The target was a DUF4258 domain-containing protein.

Target sequence: MFIYDTQDLLESRQRLRVSVHALREAYKEGLRGRDIVYAIFKGRVIERYPDRDRVLILGPVAKSGLPLHVVCDYTNANEIVAVTVYVPDRSVWASDQVRRQH

Starting nanobody, numbered sequentially rather than by an antibody scheme: QVQLVESGGGLVQAGGSLRLSCAASGSVQLIIRMGWYRQAPGKQRELVAAIGNNGGLKYADSVKGRFTISRDNAKNTVYLQMNSLKPGDTAVYYCNLKQIRDLRNINYWGQGTQVTVSS

A model of the two together, with the target as the first chain:
Amino acid sequence: MFIYDTQDLLESRQRLRVSVHALREAYKEGLRGRDIVYAIFKGRVIERYPDRDRVLILGPVAKSGLPLHVVCDYTNANEIVAVTVYVPDRSVWASDQVRRQH
Amino acid sequence: QVQLVESGGGLVQAGGSLRLSCAASGSVQLIIRMGWYRQAPGKQRELVAAIGNNGGLKYADSVKGRFTISRDNAKNTVYLQMNSLKPGDTAVYYCNLKQIRDLRNINYWGQGTQVTVSS
């Protein structure tokens, strides 16, 4: 299923769930589940994987503005799952939105 | 919790106009969408118009070009300007607000306001 933007994503399912793995990854950055939700709410889709029902969202941490990548899965008809989160690594990303080549 | 209060309904002749208002109060953070649904007797409730957090607009085909939804974010209020009303627009109009609360999408509904379009 093609997701155009975060509005489409948030409206596509009845609930949003944050996985245990995503919570653990967020804790490594001093972040909470609420920071993941905020980043999705204020963010935008920067990569789309419609064949696997996934999107990559770039959104800010509310207090700091720190860029956060959130991988969301919408395979389940009832929920969106934030499956992992991370702060974009400059060694991998030329910017928050663009992957580095090699 | 969120409370929704609709106003602006009433009786109007065909071709006339009405403006509906819906004020949201309470815990109004993380609003995904606000909008209007309607239900005529014996029919299912249907979407009329919606406005998303990103400003995106949706309209039912039957109202495009005649109805306009807008939002005042400072007042958490949504409006539905209804022009060129037809008898087929007669229904109870319900305000809807969809919010993220405790990692769940929660829908809130107003009590409804009657719109009656006479021929």
């Amino acid at each position: 299923m093609f997701i155009y933007d975060t509005q489409d994503l948030l409206e596509s399912r009845q609930r949003l769930r944050v996985s245990v793995h995503a919570l653990r990854e967020a804790y490594k950055e001093g972040l909470r589940g609420r920071d993941i939700v905020y980043a999705i709410f204020k963010g935008r889709v920067i990569e789309r994987y419609p064949d696997r029902d996934r999107v990559l969202i770039l959104g800010p941490v509310a207090k700091s503005g720190l860029p956060l990548h959130v991988v969301c899965d919408y395979t389940n008809a009832n929920e969106i799952v934030a499956v992992t989160v991370y702060v974009p690594d400059r060694s991998v990303w030329a910017s928050d939105q663009v992957r580095r080549q090699h | 919790q969120v409370q929704l209060v609709e106003s602006g309904g009433g009786l109007v002749q065909a071709g006339g106009s009405l403006r509906l208002s819906c004020a949201a109060s309470g815990s109004v953070q993380l609003i995904i969408r606000m909008g209007w649904y309607r239900q005529a007797p014996g029919k299912q409730r249907e979407l009329v118009a919606a406005i998303g957090n990103n400003g995106g607009l949706k309209y039912a085909d039957s109202v495009k070009g005649r109805f306009t939804i807008s939002r005042d974010n400072a007042k958490n209020t949504v409006y539905l300007q209804m022009n060129s009303l037809k008898p087929g627009d007669t229904a109870v109009y319900y305000c809807n607000l969809k919010q993220i609360r405790d990692l769940r999408n929660i829908n809130y509904w107003g009590q409804g306001t009657q719109v009656t379009v006479s021929s």

Every structure and binding outcome described here is a computational prediction, and none was measured in an experiment.

The first mutant, N53->V in the binder's CDR2, was neither favored nor disfavored by the calculation. Valine kept the backbone hydrogen bond to target Q7 and the contact with target F41, and also leaned against Q7. Binder I32 picked up target E11 while binder N54 lost its hydrogen bond to target D5, so gains and losses may have cancelled. The starting nanobody remained the working design.

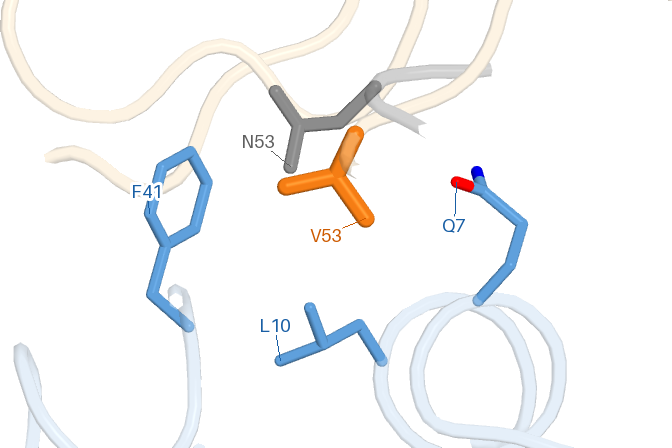
N53->V beside target Q7, L10 and F41, with the old side chain in gray, the new one in orange and target residues in blue. These views use one predicted model apiece and draw its polar contacts as dashes; the text counts only contacts that most of the models share.

Next door, G52->F was disfavored and was dropped. The glycine had only grazed target Q7, and the mutant could not be placed reliably on the target. A phenyl ring may have been too bulky here, but there were no dependable contacts to check that against.

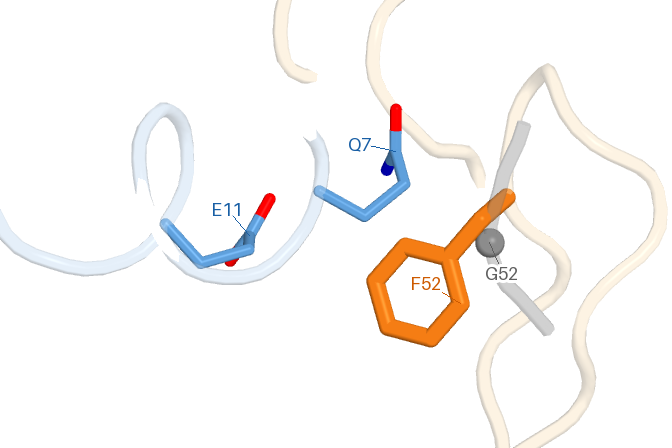
G52->F with target Q7 and E11.

The calculation was indifferent to I32->V in CDR1. Valine, one carbon smaller, preserved both the backbone hydrogen bond to target Q7 and the hydrophobic contact with target L10. The extra carbon apparently mattered little, and the working design kept I32.

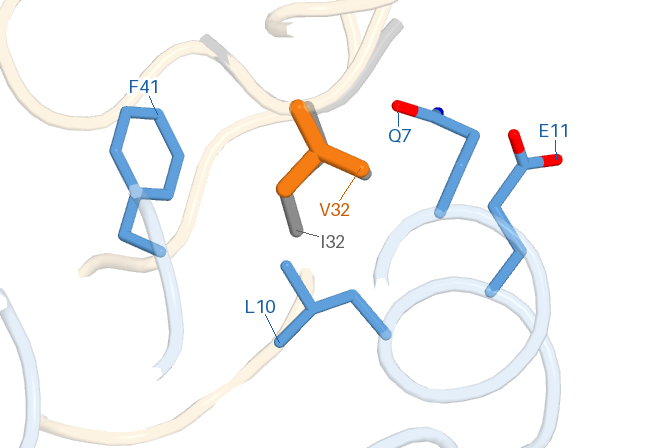
I32->V with target Q7, L10, E11 and F41.

Pairing G52->S in CDR2 with K98->R in CDR3 made no appreciable difference. Serine settled against target Q7, and arginine hydrogen-bonded to the backbone of target R13, which lysine had merely brushed. However, binder N53 and N54 lost their hydrogen bonds to target Q7 and D5, respectively. It looked like an even trade, and neither substitution was kept.

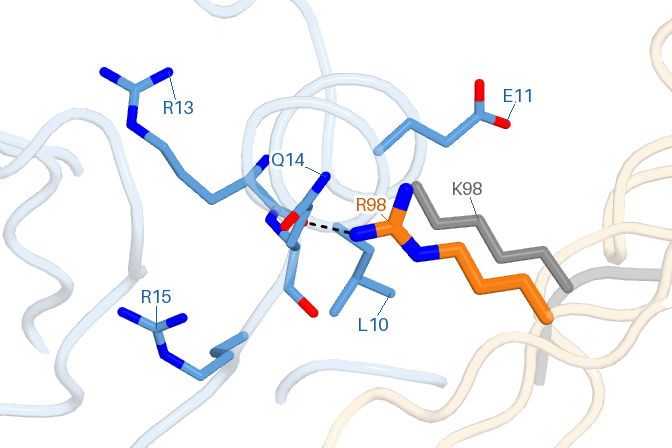
K98->R with target L10, E11 and R13 to R15.

R33->Q in CDR1 with N105->H in CDR3 also came out level with the working design. Neutral glutamine gave up the salt bridge to target E11, but binder K58 formed one instead, perhaps compensating. N105 had hydrogen-bonded to the target backbone at L10, R13 and Q14; histidine did so at L10 and L16 and lay along Q14 to L16. The pair was set aside.

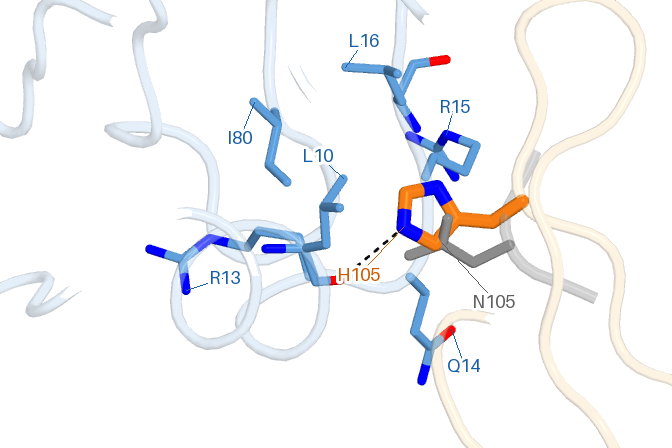
N105->H with target L10 and R13 to L16.

N53->F in CDR2 was favored by the calculation and entered the working design. The backbone hydrogen bond to target Q7 survived, and where asparagine had rested against F41, the ring spread across target T6, Q7, L10 and F41. Binder I32 also gained contact with target E11. Since valine had brought no benefit here, the gain probably needed a broad surface as well as hydrophobicity.

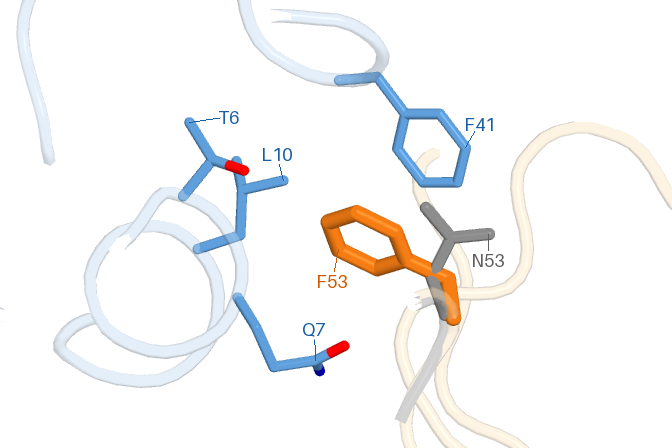
N53->F with target T6, Q7, L10 and F41.

The calculation showed no preference between this design and a mutant carrying I32->L and F53->L. L32 touched target F41 in place of E11, while L53 held most of the ring's contacts but lost target L10. Binder N54 let go of target Q7 as CDR3 gained contacts with target E11, R15 and L16. Aliphatic side chains thus seemed acceptable in this combination, but I32 and F53 stayed.

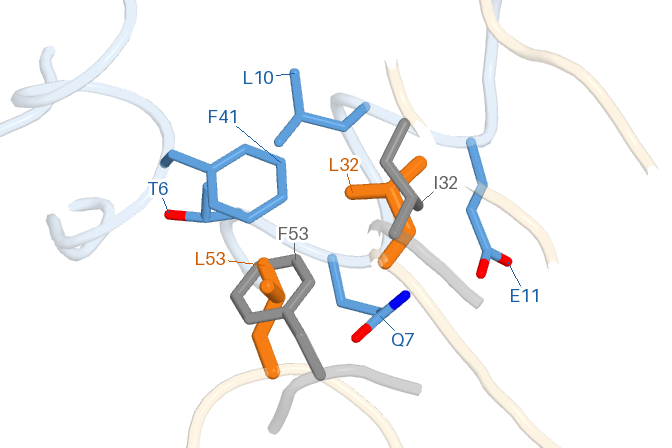
F53->L and I32->L with target T6, Q7, L10, E11 and F41.

At the same positions, I32->F with F53->M was likewise a draw and was not adopted. F32 covered target Q7, L10, E11 and F41, whereas M53 reached only Q7 and F41, and both positions lost their backbone hydrogen bonds to Q7. The larger side chain at 32, along with new salt bridges from binder R33 and K58 to target D8, may have made up the difference.

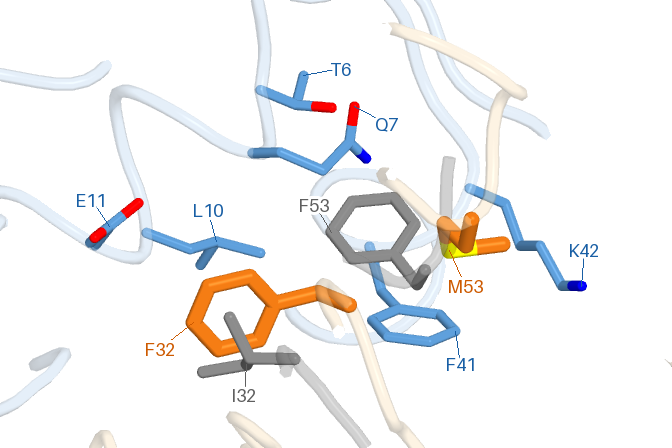
I32->F and F53->M with target residues including Q7, L10, E11 and F41.

L30->W in CDR1 with N105->E in CDR3 was strongly disfavored and was discarded. L30 had lain against target F41, and N105 had hydrogen-bonded to the backbone of target R13, but the mutant gave no trustworthy binding geometry. Tryptophan might have been too large, or glutamate, which cannot donate a side-chain hydrogen bond, a poor partner for backbone carbonyls. The two effects could not be separated.

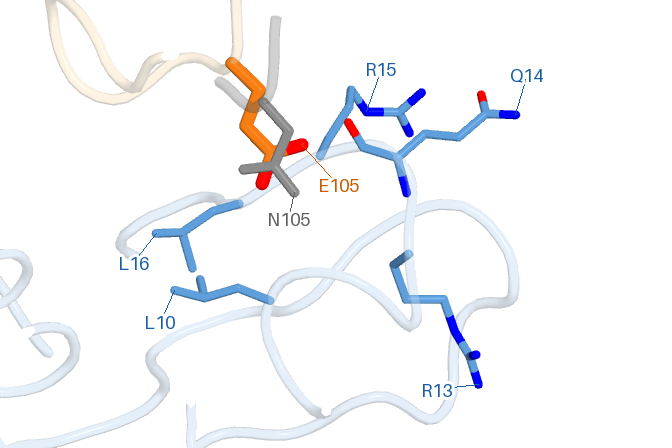
N105->E with target L10 and R13 to L16.

The calculation also heavily disfavored G52->S with F53->H in CDR2, so the working design stood. Serine again met target Q7. Histidine hydrogen-bonded to Q7 and the backbone of target F41 but lost target T6 and L10, and binder N54 came away from Q7. Because serine had been tolerated in an earlier pair, the polar ring was the likelier cause, its hydrogen bonds apparently no replacement for the lost packing.

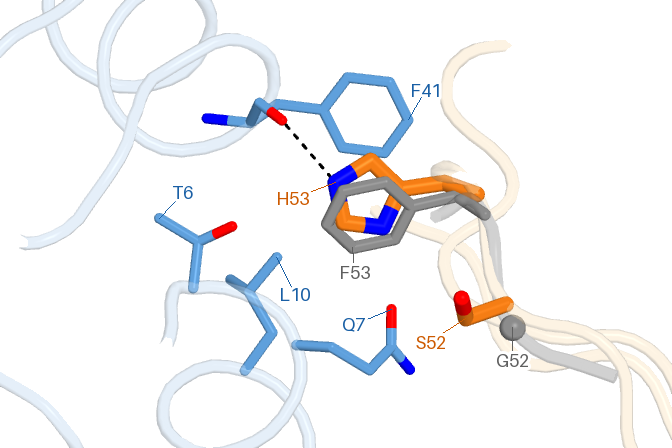
F53->H and G52->S with target T6, Q7, L10 and F41.

L30->F, alone in CDR1, was favored and carried forward. Leucine had reached only target F41, while phenylalanine lay against V37, Y38 and F41, a hydrophobic, partly aromatic helix face that plausibly suited a flat ring. Nearby, binder Q29 gained a hydrogen bond to target R34 and binder I32 met F41. In CDR3, I100 gained target L16 and L103 lost target V37.

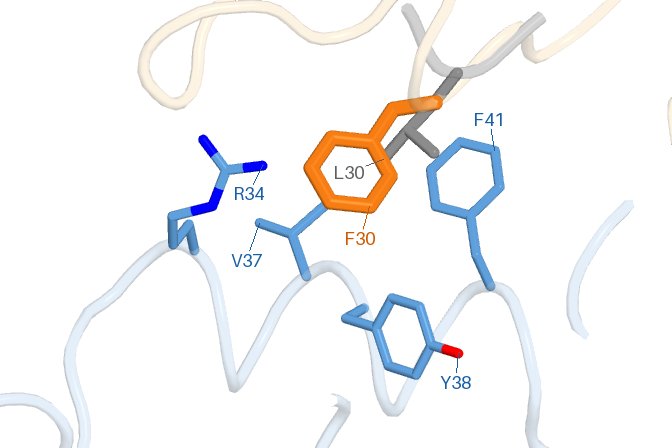
L30->F with target R34, V37, Y38 and F41.

Q29->D in CDR1 with I100->L in CDR3 was favored in turn, and both joined the working design. Aspartate turned the hydrogen bond with target R34 into a salt bridge. L100 kept target L16 and F41 but lost V37, while binder L103 gained packing and a main-chain hydrogen bond with L16. Either the charge pairing or the reseated CDR3 could have supplied the benefit.

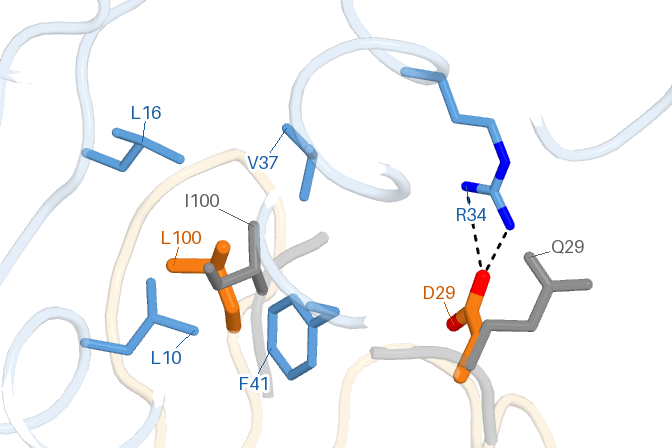
I100->L and Q29->D with target L10, L16, R34, V37 and F41.

A CDR2 mutant combining G52->P and F53->W was disfavored by a wide margin and was not kept. Proline touched target Q7, but tryptophan sat against target F41 and K42, leaving the T6, Q7 and L10 surface that phenylalanine had covered. Binder N54 exchanged its hydrogen bond to target D5 for one to T6. The indole may not have fitted, or proline may have distorted the loop.

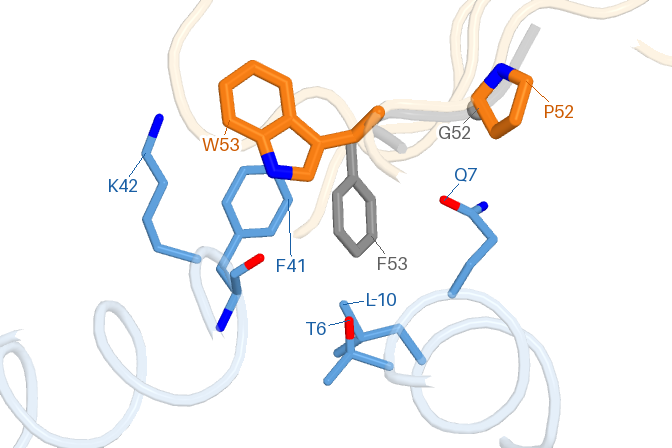
F53->W and G52->P with target T6, Q7, L10, F41 and K42.

In CDR1, D29->Q together with I32->Y was strongly disfavored as well. Glutamine lost the salt bridge to target R34 and found no stable partner. Tyrosine kept the contacts of isoleucine and added target L10, but binder N54 lost its backbone hydrogen bond to target Q7. The missing charge pair probably contributed, though a cost from tyrosine could not be excluded. D29 and I32 were retained.

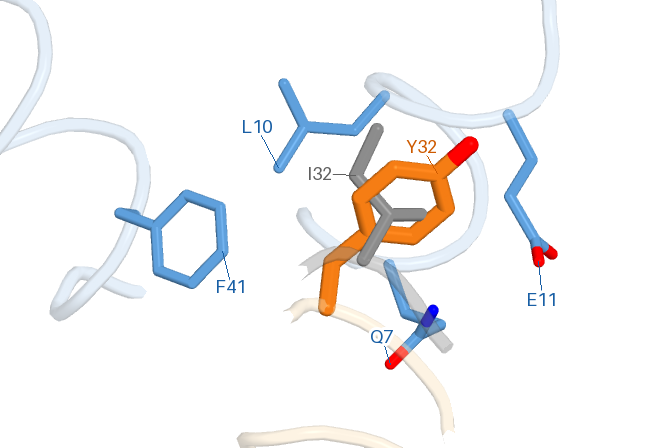
I32->Y with target Q7, L10, E11 and F41.

I31->L in CDR1 with L100->F in CDR3 was sharply disfavored by the calculation, leaving the working design unchanged. Either residue at 31 only skimmed target F41. F100 kept target L16 and F41 and added V37, while binder L103 lost its packing against L16. These modest changes did not explain so large a penalty.

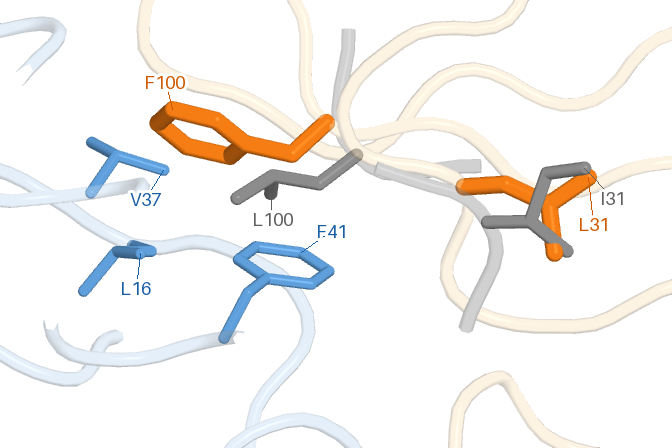
L100->F and I31->L with target L16, V37 and F41.

Within CDR3, L103->V with N105->Y was favored, and both were adopted. Valine kept the main-chain hydrogen bond with target L16, though it no longer nestled against that residue. Tyrosine traded hydrogen bonds to the target backbone at R13 and Q14 for one at L10, and lay across L10, Q14 and R15. Binder L100 also gained target V37. The ring's wider coverage was a plausible source of the gain, but neither substitution was tested alone.

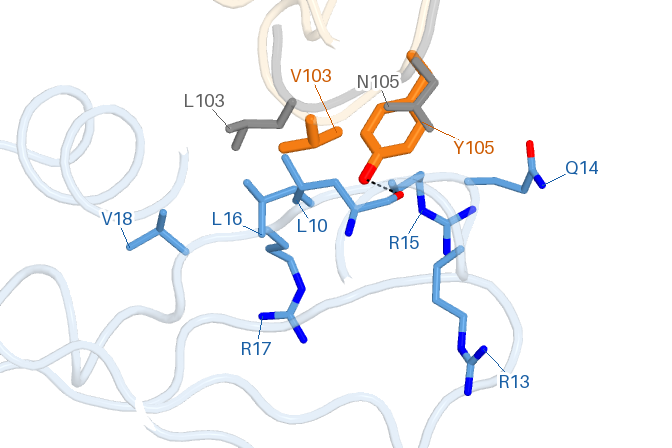
N105->Y and L103->V with target L10 and R13 to V18.

The best design overall carried Q29->D, L30->F, N53->F, I100->L, L103->V and N105->Y. The calculation strongly favored it over the starting nanobody and modelled its interface with confidence.

Final sequence: QVQLVESGGGLVQAGGSLRLSCAASGSVDFIIRMGWYRQAPGKQRELVAAIGFNGGLKYADSVKGRFTISRDNAKNTVYLQMNSLKPGDTAVYYCNLKQLRDVRYINYWGQGTQVTVSS

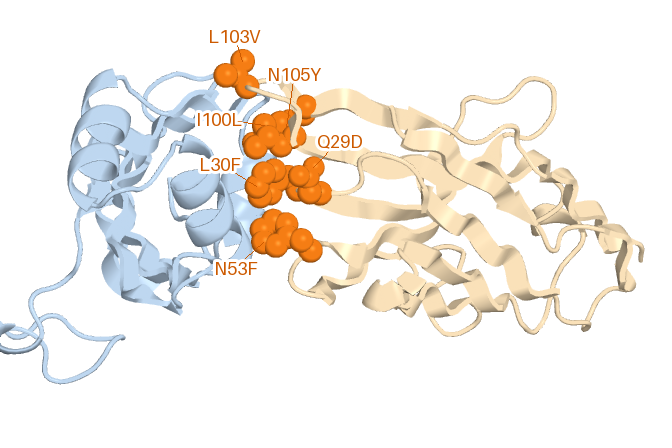
The final complex, with the target in pale blue, the binder in pale orange and side chains that differ from the start as orange spheres.

Against this target, the predictions favored broad hydrophobic coverage of the helical surfaces around L10 and F41. The clearest evidence was for phenylalanine at binder position 53, over target T6, Q7, L10 and F41, and at position 30, over target V37, Y38 and F41, since each helped as a single substitution. Binder position 32 tolerated several nonpolar side chains. Support for the other choices came from pairs: aspartate at 29 facing target R34 with leucine at 100 against target L16 and F41, and valine at 103 with tyrosine at 105 along target Q14 to L16.

Around that core, the preferred model held backbone hydrogen bonds from binder 32, 53 and 54 to target Q7 and from binder 103 to target L16. It also had a hydrogen bond from binder N54 to target D5, and salt bridges from binder R33 and K98 to target E11.

The predictions argued against phenylalanine in place of binder G52. With less certainty, because each came in a pair, they also argued against proline at 52, histidine or tryptophan at 53, tryptophan at 30, leucine at 31, tyrosine at 32, phenylalanine at 100, glutamate at 105 and removal of the charge at 29.